# Side-chain recognition between an antibody Fv and TnpV

The target was the TnpV protein from Eubacteriales.

Target sequence: MGNPEENRNRTGKGTGEIPDLKLTARTDRFIGKYGRMREIYLREHEPVFYSRLVLDEKIYPYLIETEQKVQERMDHILPELMEEAGIQEGGKYSNSTDWIERMEKLRRAAEKQAVRELVYC

Starting Fv, numbered sequentially along each chain (H: heavy, L: light, target residues unprefixed): VH: QVQLQQSGPRLVRPSQTLSLTCAISGDSIGAKGSAWSWIRQSPSRGLEWLGRTIYVRRRWNDYAVSVKSRITVNPDTSRNQFTLQLNSVTPEDTALYYCARGDQKYDDDYFDYWGQGTLVTVSS VL: QSALTQPASVSGSPGQSITISCTGTSSVPGRFDEVSWYQQHPDKAPKVLLYDVSKRPSGVSSRFSGSKSGNTASLTISGLQAEDQADYHCSSEFYYLEIVFGGGTKLTVL

Structure prediction before any mutation:
């Protein structure tokens, strides 16, 4: 059948009655883009490991953790890329089209690095 | 100007390893943010990206899923070149092989300089 | 089985404008907003015409322009010339940081 641990995680069994409403709203975001990318990768390239996670009822928490780790890693990489690219004081040009485009490229670069480290490993 | 000069054998027997070299002039393979790819072309498959070596804070190698179990791309900074090694080749690996440089902006989804191409035939 | 679909051929007369399409699948999370275009004459390596959908490298004629709408990118060649007769390839980075090329489009000039 399905994954009982996924259902338990969505209801937040350790969080109590009132906090569950707020945790439930946040839990619905935890399998985002990168968690889905990790699942696809595991099914295609690590099928034995994927099957073990499913059988142990740990696939859902694993994908949520992956999403969180990627987001956290991107938050650490982006400032480093900005420093290397010399984009240190964006306030002077924060509304310029050129600055916005350069920041989007840096965000994409941070994303690619985090994904290499945490999704395609 | 940047130039990529390819070398390597044109005939490889099935089950052997295909090995090609791409020598770089006008740029450095060790340059920060540089990306270096191997791409092949055949009538049945068109252009097919095989893999790359890229330096972003450290060296990464990325490979196409279809060849990931057989491919290695090796940078050689002392000779300013990089190699393709493709193991256990079959006649389906017969193709025109190119090396190419990705852009220097931490993103290599376009290729601004290409080698001259090496037609490799895999047959007995 | 490319994730990027191009028409097999297009044709036009000198002086006209033509457009070549490149359509990606939306079924897989990925980044289709970084499409690049290459021109390839017979027996020659591909040459980049556009990157990031619409940006031209130095030395590429302004007759080549690009756009994107949804999952379809377009290369437009204005003022078509005989030397534009070539194969045209689109490319993007999809799945697992894997780069994919379209099947290519043969442009015939009159």
């Amino acid at each position: 059948m399905g994954n009982p641990e996924e259902n338990r995680n969505r209801t937040g069994k350790g969080t109590g009655e009132i906090p569950d409403l707020k945790l439930t709203a946040r839990t619905d975001r935890f399998i985002g883009k990168y968690g889905r990318m990790r699942e696809i990768y595991l099914r295609e390239h690590e099928p034995v490991f994927y099957s073990r996670l499913v059988l142990d009822e740990k696939i859902y928490p694993y994908l949520i953790e992956t999403e969180q780790k990627v987001q956290e890693r991107m938050d650490h990489i982006l400032p480093e890329l900005m420093e290397e690219a010399g984009i240190q004081e964006g306030g002077k040009y924060s509304n310029s089209t050129d600055w916005i485009e350069r920041m989007e490229k840096l965000r994409r670069a941070a994303e690619k690095q985090a994904v290499r480290e945490l999704v395609y490993c | 100007q940047v130039q990529l000069q390819q070398s390597g054998p044109r005939l490889v027997r099935p089950s052997q390893t295909l090995s090609l070299t791409c020598a770089i002039s006008g740029d450095s393979i060790g340059a920060k943010g540089s990306a270096w790819s191997w791409i092949r072309q055949s009538p049945s498959r068109g252009l097919e990206w095989l893999g790359r070596t890229i330096y972003v804070r450290r060296r990464w190698n990325d490979y196409a899923v279809s060849v990931k179990s057989r491919i290695t791309v090796n940078p050689d900074t002392s000779r300013n070149q990089f190699t393709l090694q493709l193991n256990s080749v079959t006649p389906e690996d017969t193709a025109l092989y190119y090396c190419a440089r990705g852009d220097q902006k931490y993103d290599d989804d376009y290729f601004d300089y290409w080698g001259q191409g090496t037609l490799v035939t895999v047959s007995s | 089985q490319s994730a990027l679909t191009q028409p097999a051929s297009v044709s036009g007369s000198p002086g006209q404008s033509i457009t070549i399409s490149c359509t990606g699948t939306s079924s897989v999370p990925g980044r289709f907003d970084e499409v690049s275009w290459y021109q390839q004459h017979p027996d020659k390596a591909p040459k980049v015409l556009l990157y990031d959908v619409s940006k031209r490298p130095s030395g590429v004629s302004s007759r080549f322009s690009g756009s994107k709408s949804g999952n379809t990118a377009s290369l437009t060649i204005s003022g078509l010339q005989a030397e534009d007769q070539a194969d045209y390839h689109c490319s993007s980075e999809f799945y697992y940081l894997e780069i994919v090329f379209g099947g290519g489009t043969k442009l015939t000039v009159l």

All structures and effects on binding described here were computed predictions, not measurements.

## 1. Mutant L:L97E

Put simply, L:L97E was predicted to make the Fv hold its target far less tightly. In the starting design, this CDR-L3 leucine lay against K112, R116 and Y120. Glutamate might seem a natural partner for two basic residues, but the mutant had no reliable modelled pose. The site may have depended on nonpolar contact with their long aliphatic stems and the tyrosine ring. The starting Fv remained the working design.

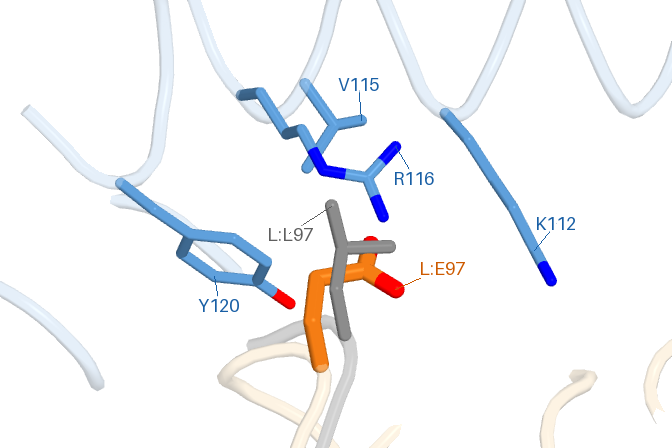
L:L97E beside K112, V115, R116 and Y120, with the old side chain gray, the new one orange and target residues blue. These views use one predicted model apiece and draw its polar contacts as dashes; the text counts only contacts that most of the models share.

## 2. Mutant L:R31K/L:E93D

The modelled interface after L:R31K/L:E93D was less stable, and the pair was dropped. L:R31 in CDR-L1 had touched R108 and formed a salt bridge with E111, while L:E93 in CDR-L3 had paired with K112. Both edits preserved charge but shortened the side chain, so reach may have mattered. The mutant's placement was too uncertain to test that idea.

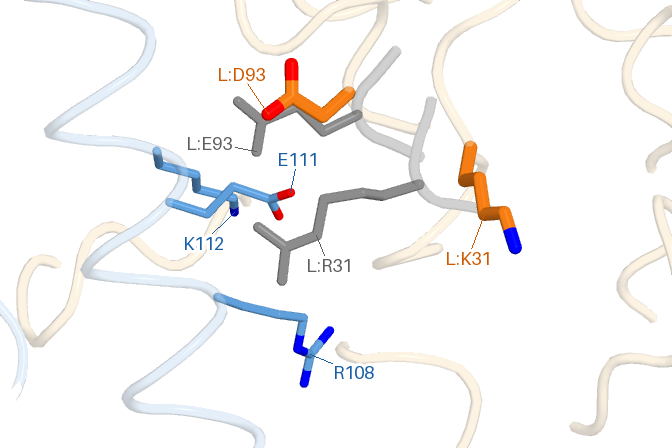
L:R31K/L:E93D with target residues R108, E111 and K112.

## 3. Mutant L:D33W/L:L97V

Consider L:D33W/L:L97V, which hurt predicted binding and was discarded. The first edit removed a CDR-L1 carboxylate that had paired with R108. The second put a shorter, β-branched residue where leucine had met K112, R116 and Y120. Either loss could have been responsible, and no dependable pose emerged.

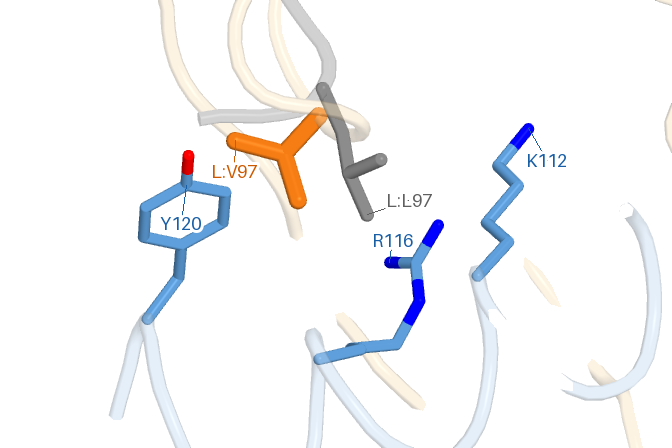
L:L97V with target residues K112, R116 and Y120.

## 4. Mutant L:R31K/L:L97Y

After L:R31K/L:L97Y, the predicted affinity was far lower, and the working design stood. The arginine paired with E111 had become lysine, and the leucine against K112, R116 and Y120 had become a bulky aromatic residue. Poor fit of the ring was a possible cause, but the complex could not be placed with confidence and neither edit was isolated.

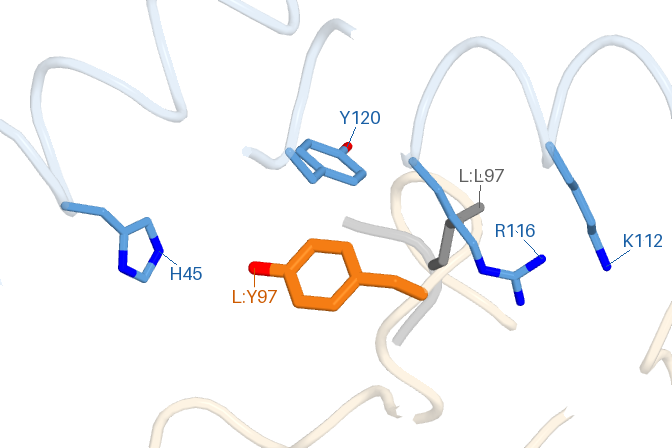
L:L97Y with target residues H45, K112, R116 and Y120.

## 5. Mutant L:Y96M

In short, L:Y96M was predicted to tighten binding. The CDR-L3 tyrosine had rested against Y41, E44, H45 and Y120, with a hydrogen bond to E44 and a backbone hydrogen bond to Y120. Methionine occupied a different patch, formed by M37, E111, K112 and V115. Its flexible, nonpolar chain probably suited M37, V115 and the stems of the charged residues. Elsewhere, H:D107 gained contact with R108, and L:R31 came near the similarly charged K33. This mutant became the working design.

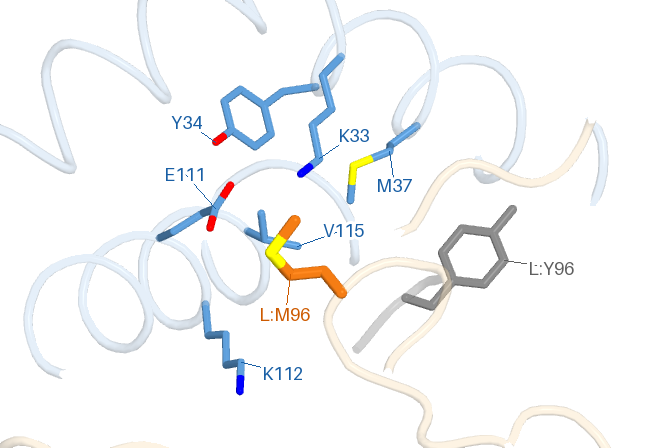
L:Y96M near M37, E111, K112 and V115, with the old binder laid onto the new pose.

## 6. Mutant L:D52W

The modelled interface after L:D52W was about as stable as before. The CDR-L2 aspartate had formed salt bridges with K105 and R108 while sitting near the acidic E101. Tryptophan instead lay across E101, E104 and K105. Added surface contact and relief of repulsion may have balanced the lost ion pairs. The edit was not retained.

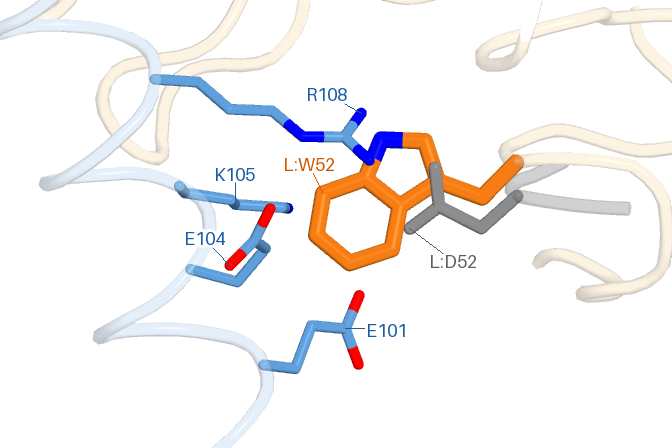
L:D52W with target residues E101, E104, K105 and R108.

## 7. Mutant L:L97N

The next case, L:L97N, hurt predicted binding and was set aside. Leucine had touched K112, R116 and Y120, whereas asparagine kept only Y120. H:R57 also lost its packing against E80. Together with the glutamate, valine and tyrosine mutants, this suggested a need for both the shape and the nonpolar character of leucine, although valine and tyrosine had been tried only alongside other edits.

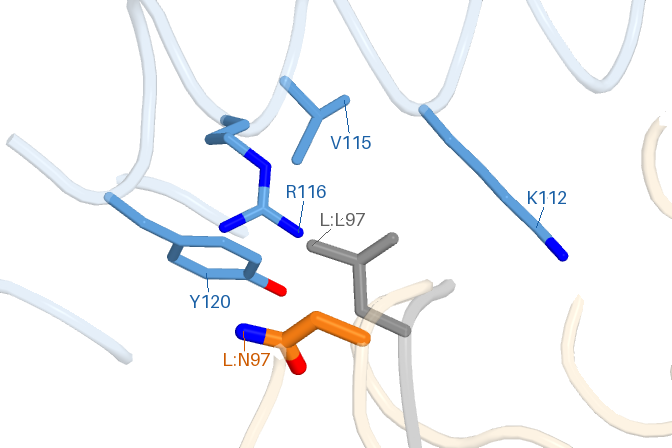
L:L97N with target residues K112, V115, R116 and Y120.

## 8. Mutant H:R57S/L:M96E

After H:R57S/L:M96E, the computed affinity was lower, and neither edit was kept. H:R57 in CDR-H2 had lain along E80, L81 and Q113, forming a salt bridge with E80 and a hydrogen bond with Q113. Serine preserved only the hydrogen bond. L:E96 left the methionine's patch for Y41, H45 and Y120, making a hydrogen bond to H45 and a backbone one to Y120. These new bonds apparently did not repay the combined losses.

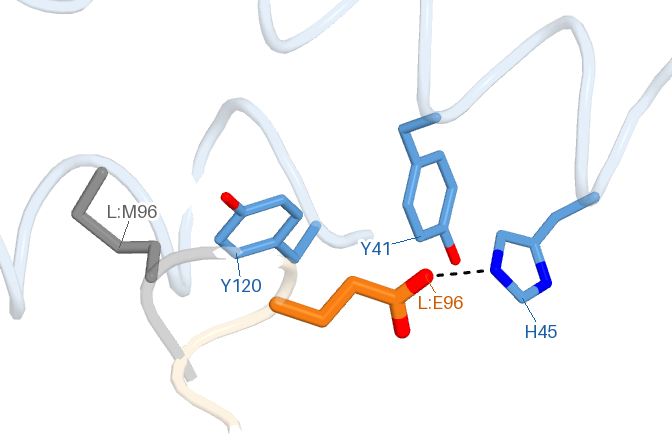
L:M96E near Y41, H45 and Y120, with the old binder laid onto the new pose.

## 9. Mutant H:W60Y/H:D107Q

Put simply, H:W60Y/H:D107Q was predicted to loosen binding, so the working design was unchanged. In CDR-H2, tyrosine kept the tryptophan's contacts with Q113 and R116 and added hydrogen bonds to Q113 and E117. In CDR-H3, H:D107 had touched K105 and paired with R108 and K112, but glutamine found no lasting partner. The cost could have come from the lost charge, the smaller ring or both.

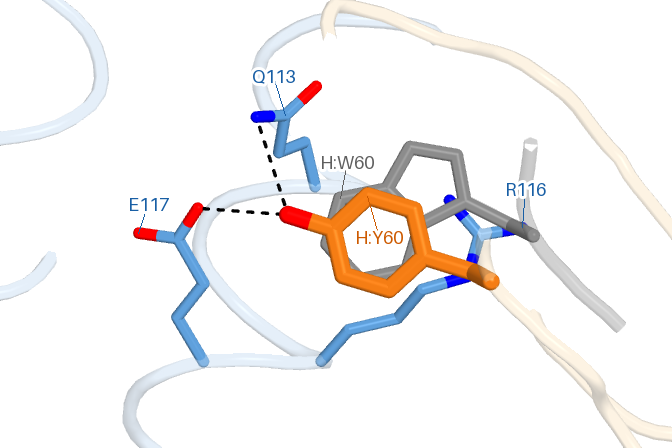
H:W60Y with target residues Q113, R116 and E117.

## 10. Mutant H:R57S

The modelled interface after H:R57S alone was less stable, and arginine stayed. Serine again kept the Q113 hydrogen bond while giving up the E80 salt bridge and the packing along E80, L81 and Q113. Those contacts seemed to outweigh both relief from the nearby positive charge of R73 and a new salt bridge between H:K32 and E84.

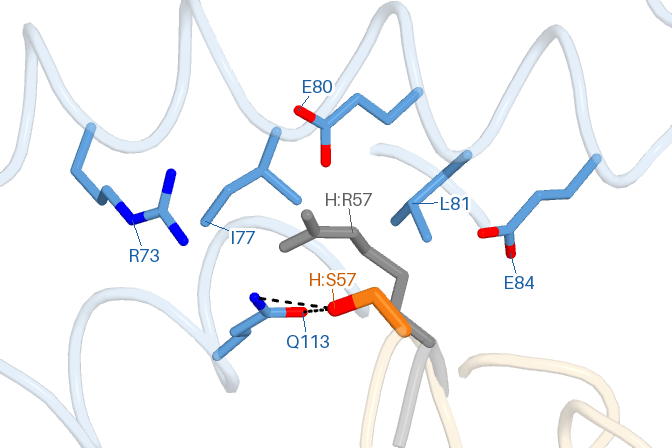
H:R57S with target residues R73, E80, L81, E84 and Q113.

## 11. Mutant L:Y95R/L:M96Y

Consider L:Y95R/L:M96Y, which left predicted binding about the same and was not adopted. In CDR-L3, L:Y95 had made a backbone hydrogen bond to Y120, whereas arginine formed a salt bridge with E44. The restored L:Y96 abandoned the M37 and V115 patch and returned to Y41, E44, H45 and Y120. Because tyrosine had earlier fared worse than methionine there, the arginine may have offset the reversion.

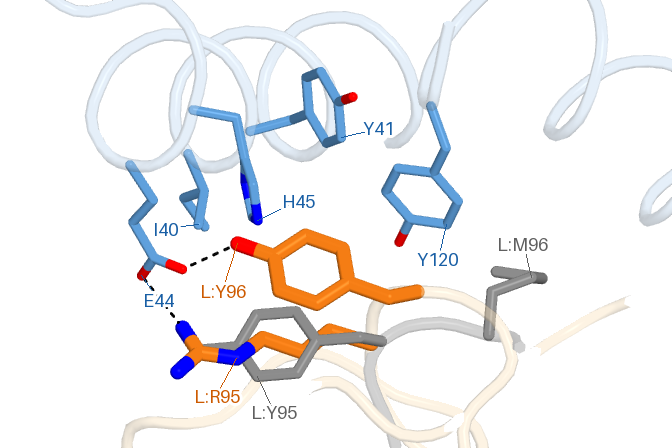
L:Y95R/L:M96Y near Y41, E44, H45 and Y120, with the old binder laid onto the new pose.

## 12. Mutant H:K105R/L:Y95R

After H:K105R/L:Y95R, the predicted affinity was higher, and both edits joined L:M96 in the working design. L:R95 kept the backbone hydrogen bond to Y120 and added a salt bridge with E44. In CDR-H3, H:K105 had touched the target's K105, but arginine made no persistent contact. L:R31 also lost its packing with R108 and its bridge to E111. The E44 pairing offered a plausible explanation, although withdrawing a positive side chain from K105 might also have helped. Neither edit was tested alone.

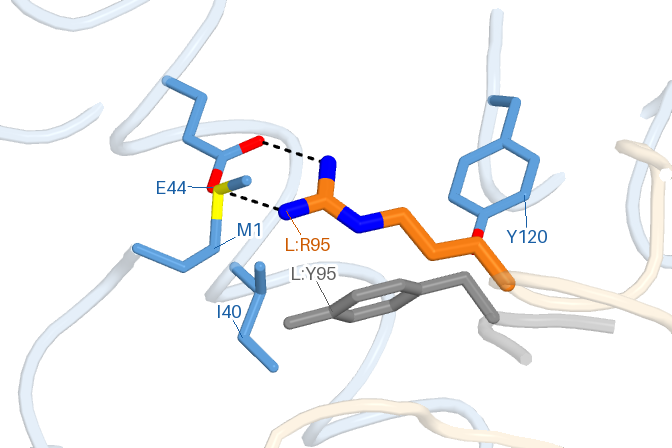
L:Y95R with target residues M1, I40, E44 and Y120.

## 13. Mutant H:Y106F

In short, H:Y106F was predicted to weaken the hold on the target, and it was rejected. The CDR-H3 tyrosine had hydrogen-bonded to E84 and nestled against E84, A85 and L106. Phenylalanine touched only L106 and A109, and H:K32 lost its packing against E84 as well. The hydroxyl probably served both as a bonding partner and as an anchor for the ring.

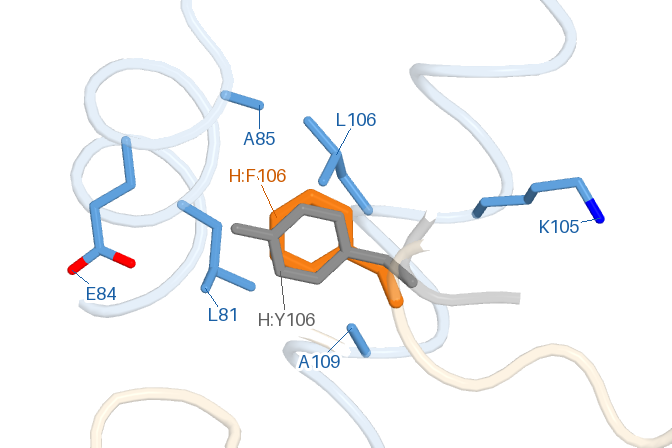
H:Y106F with target residues E84, A85, L106 and A109.

## 14. Mutant H:W60F

The computed interface after H:W60F was less stable, so tryptophan was retained. Its indole had spanned Q113, R116 and E117, whereas phenylalanine reached only the latter two. H:R57 lost contact with L81 and H:Y106 lost its hydrogen bond to E84, although H:K32 gained a bridge to E84 and H:D62 gained packing against R116. A preference for the broader ring would fit both this result and the mutant containing H:W60Y.

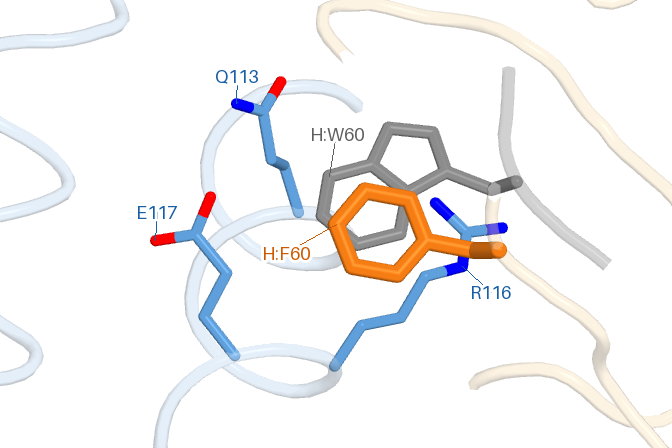
H:W60F with target residues Q113, R116 and E117.

## 15. Mutant H:D107N

As for H:D107N, it made no clear difference to predicted binding and was not carried forward. In this working design the aspartate merely rested against K105, without its earlier salt bridges, and asparagine did the same. The charge therefore appeared dispensable in this setting.

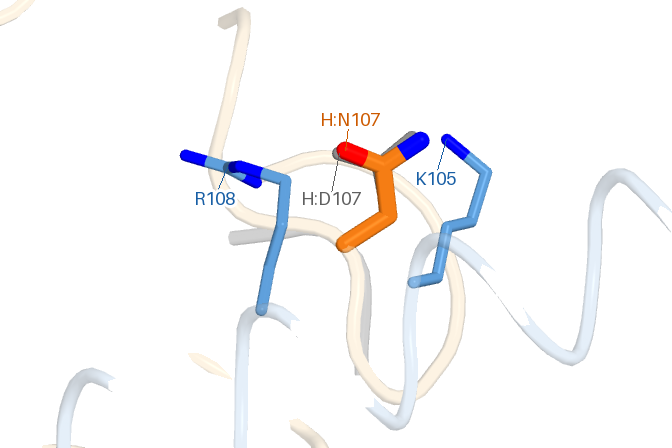
H:D107N with target residues K105 and R108.

## The resulting design and the target's preferences

The best design overall was mutant 12, carrying H:K105R/L:Y95R/L:Y96M. Its predicted binding was far better than that of the starting Fv, and its interface was modelled with moderate confidence.

Final sequence: VH: QVQLQQSGPRLVRPSQTLSLTCAISGDSIGAKGSAWSWIRQSPSRGLEWLGRTIYVRRRWNDYAVSVKSRITVNPDTSRNQFTLQLNSVTPEDTALYYCARGDQRYDDDYFDYWGQGTLVTVSS VL: QSALTQPASVSGSPGQSITISCTGTSSVPGRFDEVSWYQQHPDKAPKVLLYDVSKRPSGVSSRFSGSKSGNTASLTISGLQAEDQADYHCSSEFRMLEIVFGGGTKLTVL

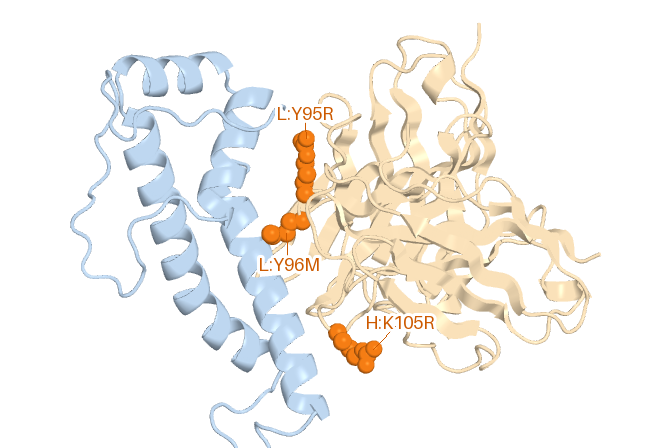
The whole final complex, with the target pale blue, the binder pale orange and side chains that differ from the start as orange spheres.

In CDR-L3, the predictions favored a flexible nonpolar residue, L:M96, against M37 and V115, and a leucine, L:L97, against K112, R116 and Y120. They probably also favored a positive residue, L:R95, within reach of E44. In the heavy chain, they favored the long, basic H:R57 across E80 and L81, the broad ring of H:W60 over Q113, R116 and E117, and the hydroxyl of H:Y106 at E84. Acidic residues, including L:E34, L:E93, H:D62 and H:D109, met the basic stretch of R108, K112 and R116, although their individual contributions were not tested.

The predictions argued against replacing L:L97, shrinking H:R57 or H:W60, and removing the hydroxyl of H:Y106. Even beside the target's lysine and arginine, they preferred a well-fitted leucine to a complementary charge.